Tuning a nanobody against a MarR-type protein

The target is an HTH marR-type domain-containing protein.

Target sequence: MTQPGIDVTRSVGLALKRTVATLRSVMDDVLRPLDLSVSQYACLEQLSQRPGLSAAALARHTFVTRQSAHTLLQGLEERGLLERSPAPPSGRALPLQLTPAGADLLRSASSAVAAVEAQMVSAVDAGRIDQLLADLDAFASALDQSVASGAGAQEELPQ

Starting nanobody, numbered sequentially rather than by an antibody scheme: EVQLVESGGGLVQPGGSLRLSCAASGFTLSDYYNSWVRQAPGKGLEWIGVILSKRFTYYNPSLKSLVTISRDNSKNTLYLQMNSLRAEDTATYYCARHSAGFGSFYIGGLDIWGQGTTVTVSS

The two are predicted to dock like this:
């Protein structure tokens, strides 16, 4: 009697875990001269790209808890990379914006991250990248089935 | 005083190889991104590549097959290995330091430059 298990040579989940771990390691390495973690970079990038971003949205887009997001933002502000917004915030928008130093550092960090991205995607033919992205989106959607079924809304989402 | 000093240039025959060195003083190379740049006679600056960490280097795609950038942190020294050299690779070669937080990653972000070392590829 054989016990069922995952064949590790054919596991999409394990391959994704390895890829994410490797990508994180390289990004941490290239961001080190800027004294930035991957999570700090992600926070700066999101605040730069999305005016009016809430703390909940920031946490979701950077894949951290709301508590961790608040800790990260506090550290970035103490470092002089973020400051209080001069205009009053509307709604639940975070009252923070990048300083000129924060914007400059983000520009350097974004260049380093873009180089990492370019090297990673060069491993496969350019014509396959769109399908790869679509497949990754499909994996995420399949695991989030409780919302996608249309059979009725459930408020217990995995997140 | 912050300084970068290149060495190792000279005359080499087509098809040959050469390794350039760049010794840094007054700062630690691993605290910065560092690039190699070249300038052929009568031409503009051409970015060769940047070392972002001990294990990650990004290159100008047109030069990627010809060059390797490395760094020895214990000697605070940056290297450029060039192989299969051609006459068009004749240039003055510079190492340069990127300023964190001052704009673009390539030429526009370089605040400290060496004097350059000249490589001549000729038979």
């Amino acid at each position: 009697m054989t016990q069922p298990g995952i064949d590790v040579t054919r596991s999409v989940g394990l391959a994704l875990k390895r890829t994410v771990a490797t990508l994180r390691s390289v990004m941490d390495d290239v961001l080190r001269p800027l004294d930035l973690s991957v999570s700090q970079y992600a926070c700066l990038e999101q605040l730069s790209q999305r005016p009016g971003l809430s703390a909940a949205a920031l946490a979701r887009h950077t894949f951290v808890t709301r508590q961790s997001a608040h800790t990260l933002l506090q550290g970035l502000e103490e470092r002089g990379l973020l400051e209080r917004s001069p205009a009053p915030p509307s709604g639940r928008a975070l009252p923070l914006q990048l300083t000129p130093a924060g914007a400059d550092l983000l520009r350097s960090a974004s260049s380093a991250v873009a180089a990492v991205e370019a090297q990673m995607v060069s491993a496969v033919d350019a014509g396959r990248i769109d399908q790869l992205l679509a497949d990754l989106d499909a994996f995420a959607s399949a695991l989030d089935q409780s919302v996608a079924s249309g059979a009725g809304a459930q408020e217990e989402l995995p997140q | 005083e912050v300084q970068l000093v290149e060495s190792g240039g000279g005359l080499v025959q087509p098809g040959g190889s050469l390794r350039l060195s760049c010794a840094a003083s007054g700062f630690t190379l691993s605290d910065y991104y560092n690039s190699w740049v070249r300038q052929a006679p009568g031409k503009g600056l051409e970015w060769i590549g940047v070392i972002l960490s001990k294990r990650f280097t990004y290159y100008n795609p047109s030069l990627k097959s010809l060059v390797t950038i490395s760094r020895d942190n214990s000697k605070n020294t940056l290297y450029l290995q060039m192989n299969s050299l051609r006459a068009e690779d004749t240039a003055t070669y510079y190492c340069a330091r990127h300023s964190a937080g001052f704009g673009s990653f390539y030429i526009g972000g370089l605040d400290i430059w060496g004097q350059g070392t000249t490589v001549t590829v000729s038979s």

All structures and outcomes here are computed rather than measured, so real binding may differ.

1. The binder's Asp31 and Tyr32 graze target Pro33, and its Ser53 rests against target Asp29. What happens to predicted affinity with Asp31Tyr, Tyr32Phe and Ser53Arg? Result: It falls sharply. No reliable bound structure emerges, so the loss cannot be traced to any one mutation.

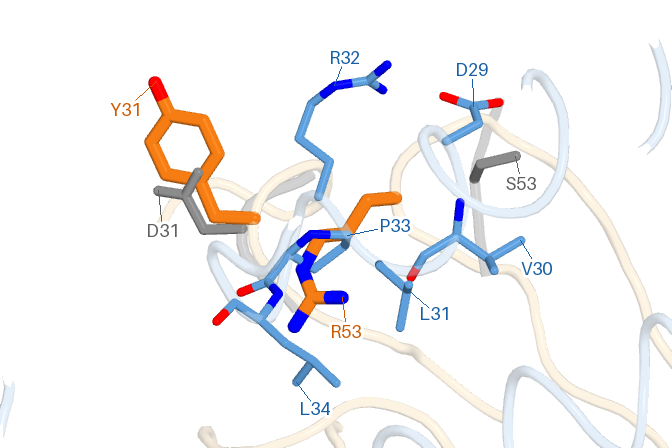
Ser53Arg and Asp31Tyr overlaid on the earlier pose, with old side chains gray, new ones orange and target residues Asp29 to Leu34 blue. Here and below, any dashes link polar atoms that lie close in one sampled model; the text follows the consensus of the predictions, so the two can differ.

2. Binder Tyr33 hydrogen-bonds to the target's Val30 backbone and touches Val30, Pro33 and Leu34. Binder Phe56 nestles among target Val26, Val30, Ala115, Val116 and Gln119, while binder Ser99 has no steady contact. True or false: Tyr33Glu, Phe56Tyr and Ser99Asn would boost predicted affinity. Result: False; it drops steeply, and the binder's placement becomes uncertain. Adding charge and polarity against mostly hydrophobic patches is a plausible cause.

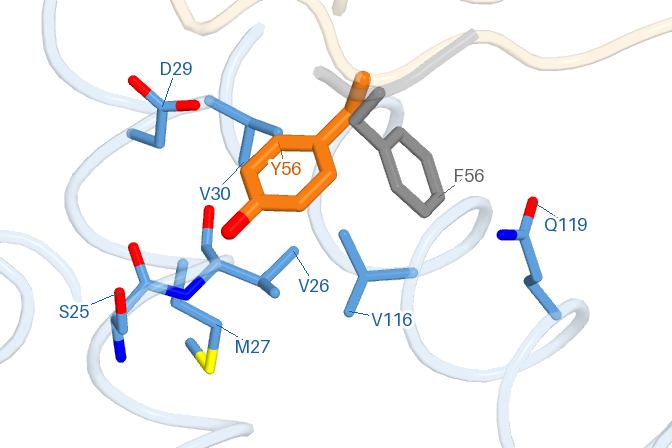
Phe56Tyr overlaid on the earlier pose, near target Val26, Val30, Val116 and Gln119.

3. Binder Leu52 sits against target Val30 and Ala112. Does Leu52Tyr weaken or strengthen the modelled association? Result: It weakens it greatly, leaving no dependable pose. The space between these small hydrophobic residues probably cannot accommodate a larger ring with a polar tip.

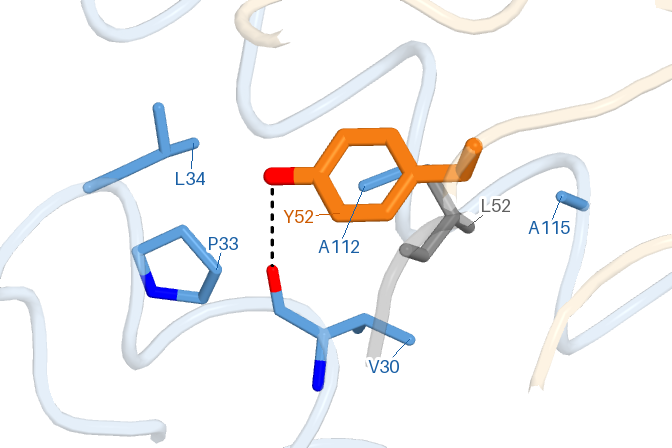
Leu52Tyr beside target Val30, Ala112 and Ala115.

4. Binder Tyr33 and Phe56 both touch target Val30, and binder Phe105 lies against target Ser111. With Tyr33His, Phe56Leu and Phe105Val, does the binder lose or gain predicted affinity? Result: It loses a great deal, and no convincing complex forms. Shrinking these aromatic residues together likely removes too much packing surface.

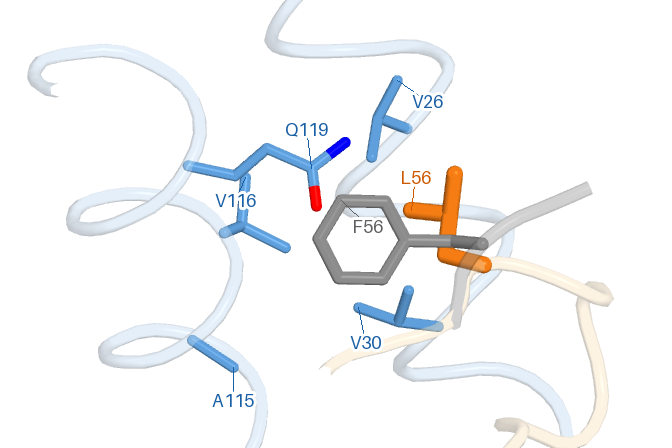
Phe56Leu overlaid on the earlier pose, among target Val26, Val30, Ala115, Val116 and Gln119.

5. Next to Leu52, the binder's Ser53 meets target Asp29. True or false: with Leu52Phe and Ser53Ala, predicted binding falls short of the best design so far. Result: True, by a wide margin, and the pose is unresolved. Crowding by a ring at position 52 would fit both this mutant and Leu52Tyr, though Ser53Ala may contribute.

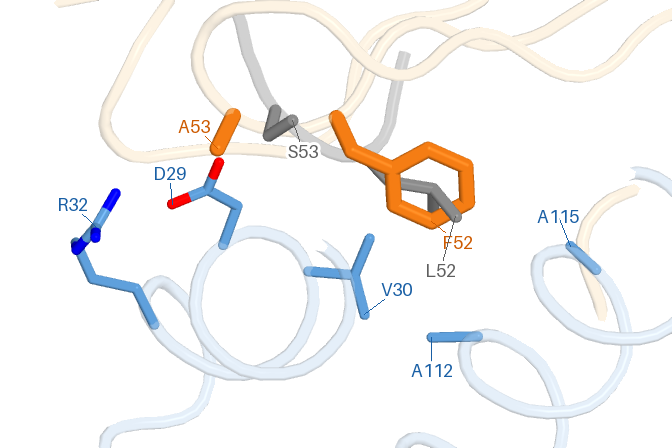
Leu52Phe and Ser53Ala near target Asp29, Val30 and Ala112.

6. Tyr33Ser, Leu52Trp and Ser53Glu alter binder residues gathered around target Asp29 and Val30. Is predicted binding stronger or weaker? Result: Much weaker, with no trustworthy pose. A lost ring at 33, excess bulk at 52 and a negative charge beside target Asp29 could each hurt. The starting nanobody remains the best design so far.

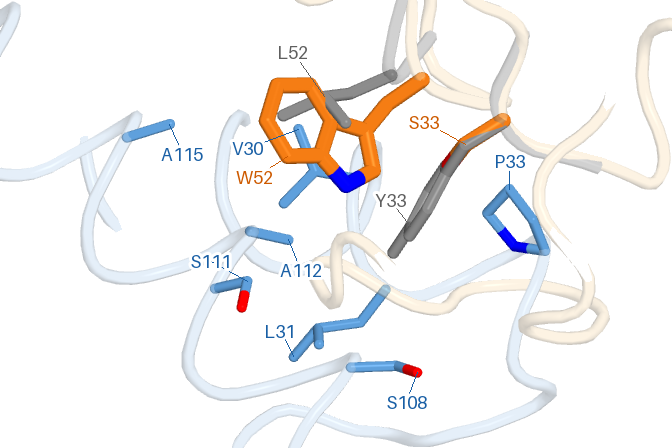
Leu52Trp and Tyr33Ser overlaid on the earlier pose, near target Val30, Pro33 and Ala112.

7. Binder Tyr33 covers target Val30, Pro33 and Leu34, whereas binder Ala100 makes no lasting contact. What happens to predicted affinity with Tyr33Trp and Ala100Pro? Result: It rises, and both mutations are carried forward. Trp33 keeps the hydrogen bond to the target's Val30 backbone and spans from Pro33 and Leu34 to Ser108 and Ala112. Binder Pro100 brushes target Pro33 and Leu34. Elsewhere, binder Arg55 now meets target Ser25, and binder Phe105 reaches target Ala115. The broader ring may bridge the target's helices while proline stiffens the CDR3 loop, but their effects are not separated.

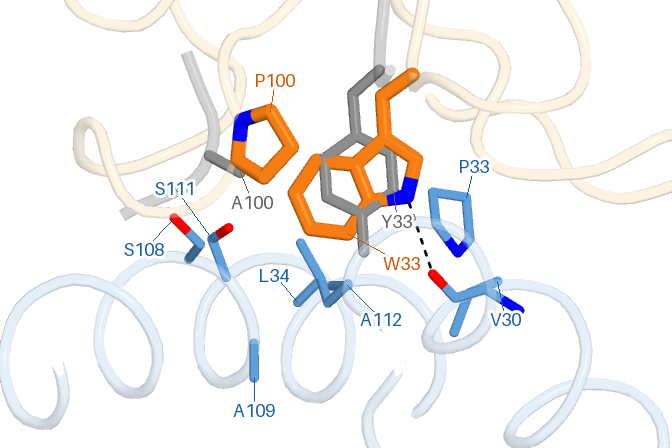
Tyr33Trp and Ala100Pro with target Val30, Pro33, Leu34, Ser108 and Ala112.

8. Binder Asp31 only skims target Pro33. True or false: Asp31Leu would boost predicted affinity. Result: False; it goes down sharply. Leu31 makes the same glancing contact, and binder Arg55 loses its packing against target Ser25. Leucine may be poorly suited to an exposed edge, though the contacts hardly explain so large a loss.

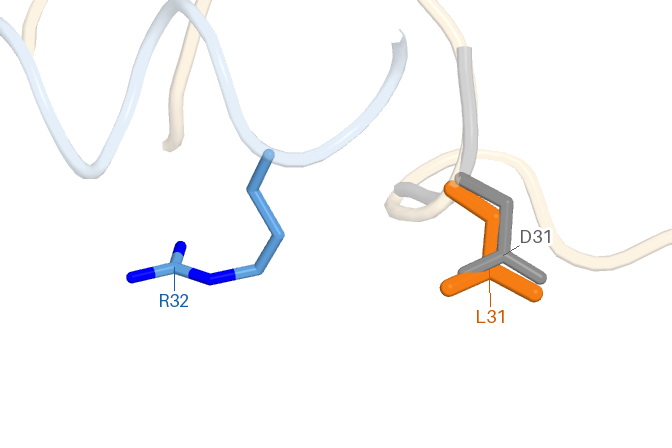
Asp31Leu near target Arg32.

9. In the binder's CDR3, Phe102 lightly touches target Ser108, while His98 and Ile107 have no steady partner on the target. Do His98Asn, Phe102Gly and Ile107Tyr weaken or strengthen the modelled association? Result: They strengthen it, and all three are carried forward. The backbone of Gly102 now hydrogen-bonds to target Ser108. Trading a bulky ring for flexible glycine may let the loop settle closer, although this mutant does not isolate that change.

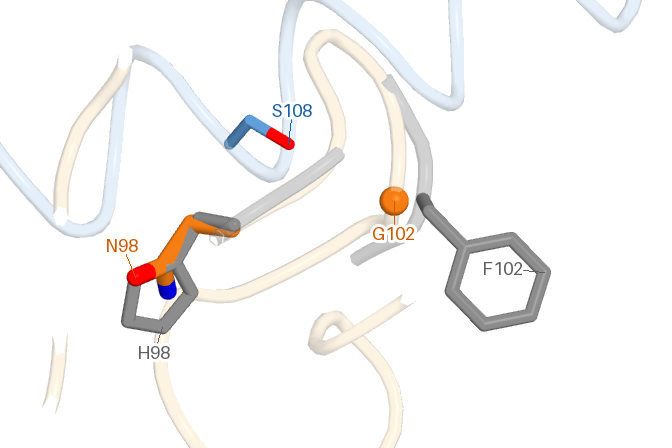
Phe102Gly and His98Asn with target Ser108.

10. Binder Ser99 grazes target Ser108, and binder Tyr107 and Leu110 make no consistent contact. With Ser99Asp, Tyr107Leu and Leu110Met, is predicted affinity lost or gained? Result: Neither, so the mutations are left behind. None of the new residues engages the target steadily. Binder Pro100 replaces Gly102 in a backbone hydrogen bond to target Ser108, and binder Ser53 picks up target Val30, apparently a roughly even trade.

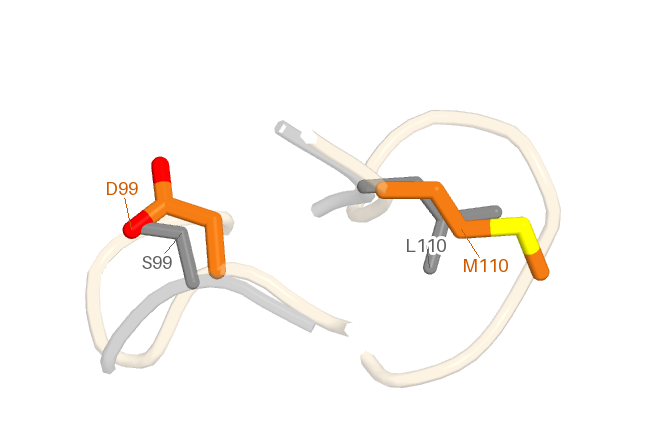
Ser99Asp and Leu110Met, with no target residue close enough to draw.

11. Binder Asn98 has no stable contact with the target. True or false: with Asn98His, predicted binding falls short of the best design so far. Result: False; it improves, and the restored histidine is kept. His98 has no steady contact either, but binder Ser53 gains one with target Val30, so the benefit may be indirect. This suggests that mutant 9 owes its gain to Phe102Gly, Ile107Tyr or both.

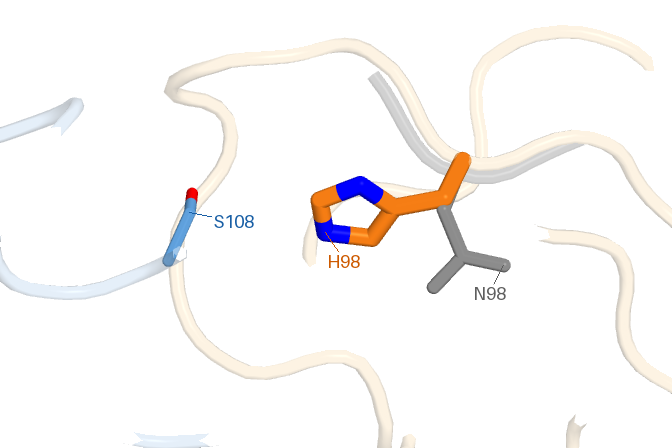
Asn98His with target Ser108.

12. Binder Tyr58 leans on target Ala115 and Ala118, and binder Phe105 covers target Ser111, Ala112 and Ala115. With Tyr58Asp and Phe105Pro, is predicted binding stronger or weaker? Result: Far weaker. Asp58 only brushes target Ala115, Pro105 scarcely reaches target Ser111, and binder Phe56 loses target Val26. Binder Thr57 and Ser104 gain hydrogen bonds to target Gln119 and Ser111 respectively, and binder Tyr106 meets target Ala115. These additions apparently cannot replace broad rings lying against the helix's small side chains.

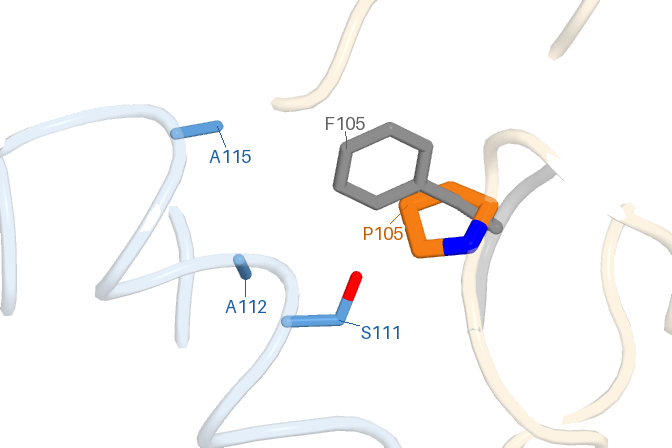
Phe105Pro beside target Ser111, Ala112 and Ala115.

13. Binder Trp33 bridges target Pro33, Leu34, Ser108 and Ala112, while binder Ser104 just reaches target Ser111. What happens to predicted affinity with Trp33Gln and Ser104Tyr? Result: It falls steeply, with no credible bound arrangement. Glutamine can form hydrogen bonds but lacks tryptophan's broad hydrophobic face, a likely cost, though extra bulk at 104 may also matter.

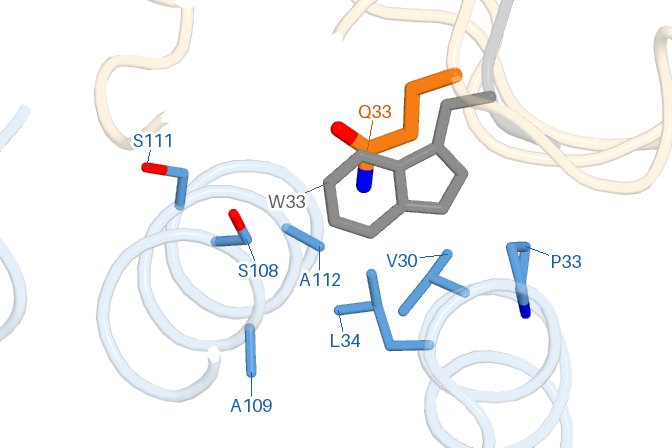
Trp33Gln among target Val30, Pro33, Leu34, Ser108 and Ala112.

14. The backbone of binder Gly101 hydrogen-bonds to target Ser108. True or false: Gly101Tyr would boost predicted affinity. Result: False; it stays about level, and glycine is retained. Tyr101 gives up the hydrogen bond but lies against target Ala101, Asp104 and Leu105, so the new packing may simply offset the loss.

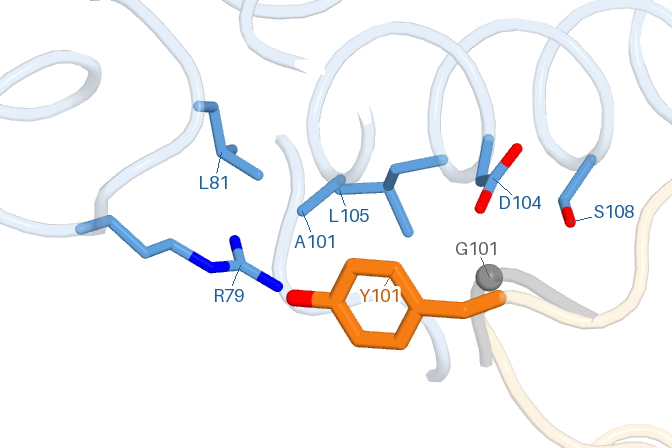
Gly101Tyr near target Ala101, Asp104, Leu105 and Ser108.

15. Binder Gly103 also hydrogen-bonds to target Ser108 through its backbone. Does Gly103Asp weaken or strengthen the modelled association? Result: It weakens it greatly. The hydrogen bond survives, so the contacts do not explain the drop. Aspartate may strain a turn suited to glycine, or place a charge where water cannot easily reach it.

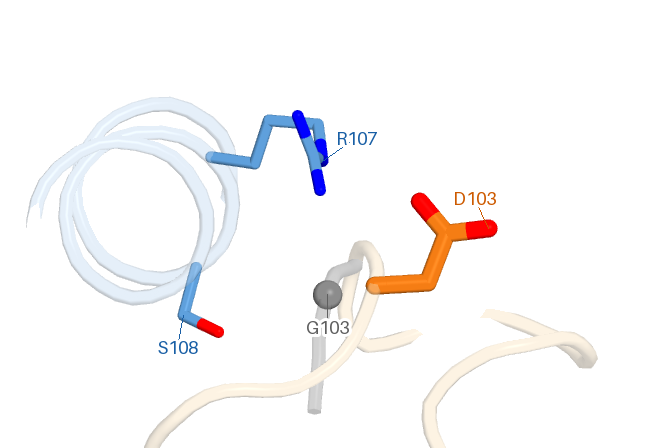
Gly103Asp beside target Arg107 and Ser108.

16. Binder Ser30 skims target Pro33, binder Gly102 hydrogen-bonds to target Ser108, and binder Phe105 covers target Ser111, Ala112 and Ala115. With Ser30Ala, Gly102Thr and Phe105Tyr, does the binder lose or gain predicted affinity? Result: It loses affinity. Ala30 keeps its light contact, but Thr102 loses the hydrogen bond and Tyr105 no longer rests on target Ala112. A less flexible loop or a more polar ring could be responsible.

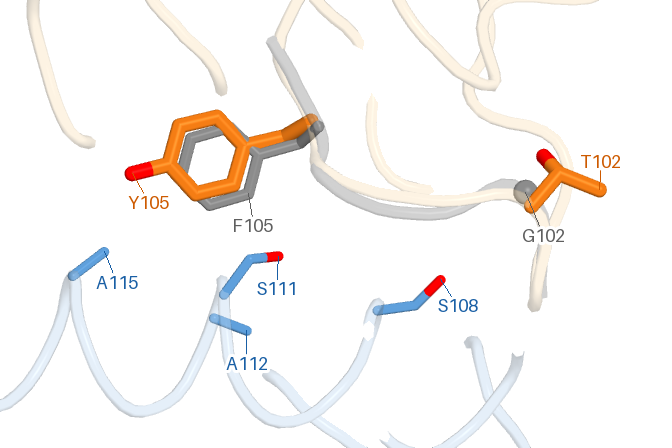
Phe105Tyr and Gly102Thr with target Ser108, Ser111, Ala112 and Ala115.

The best design overall is mutant 11, which carries Tyr33Trp, Ala100Pro, Phe102Gly and Ile107Tyr. It is predicted to bind far better than the start, with a confidently modelled interface.

Final sequence: EVQLVESGGGLVQPGGSLRLSCAASGFTLSDYWNSWVRQAPGKGLEWIGVILSKRFTYYNPSLKSLVTISRDNSKNTLYLQMNSLRAEDTATYYCARHSPGGGSFYYGGLDIWGQGTTVTVSS

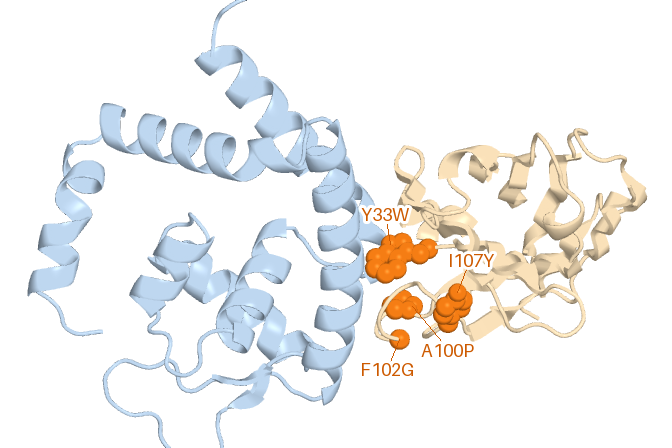
The final complex, with the target pale blue, the binder pale orange and side chains that differ from the start shown as orange spheres.

The predictions favor a binder that covers this target's small, mostly hydrophobic helical residues with aromatic rings. Binder Trp33 bridges target Leu34 and Ala112 while hydrogen-bonding to the target's Val30 backbone. Binder Phe56 sits among the target's valines, and binder Tyr58 and Phe105 gather around target Ala115. Binder position 52 appears to need a moderate aliphatic side chain such as leucine, since every mutant with a ring there fares much worse.

For polar contacts, the predictions favor a glycine-rich binder loop at 101 to 103 that offers its backbone to target Ser108, although position 101 tolerates tyrosine. In the final model, binder Arg55 also hydrogen-bonds to target Ser25 and forms a salt bridge with target Asp29, beside the binder's small Ser53. The binder's Asp31 and His98 are preferred over leucine and asparagine despite little direct contact. The changes to avoid, as far as these predictions go, are shrinking the interface rings or making them more polar, crowding position 52 and putting aspartate at 103.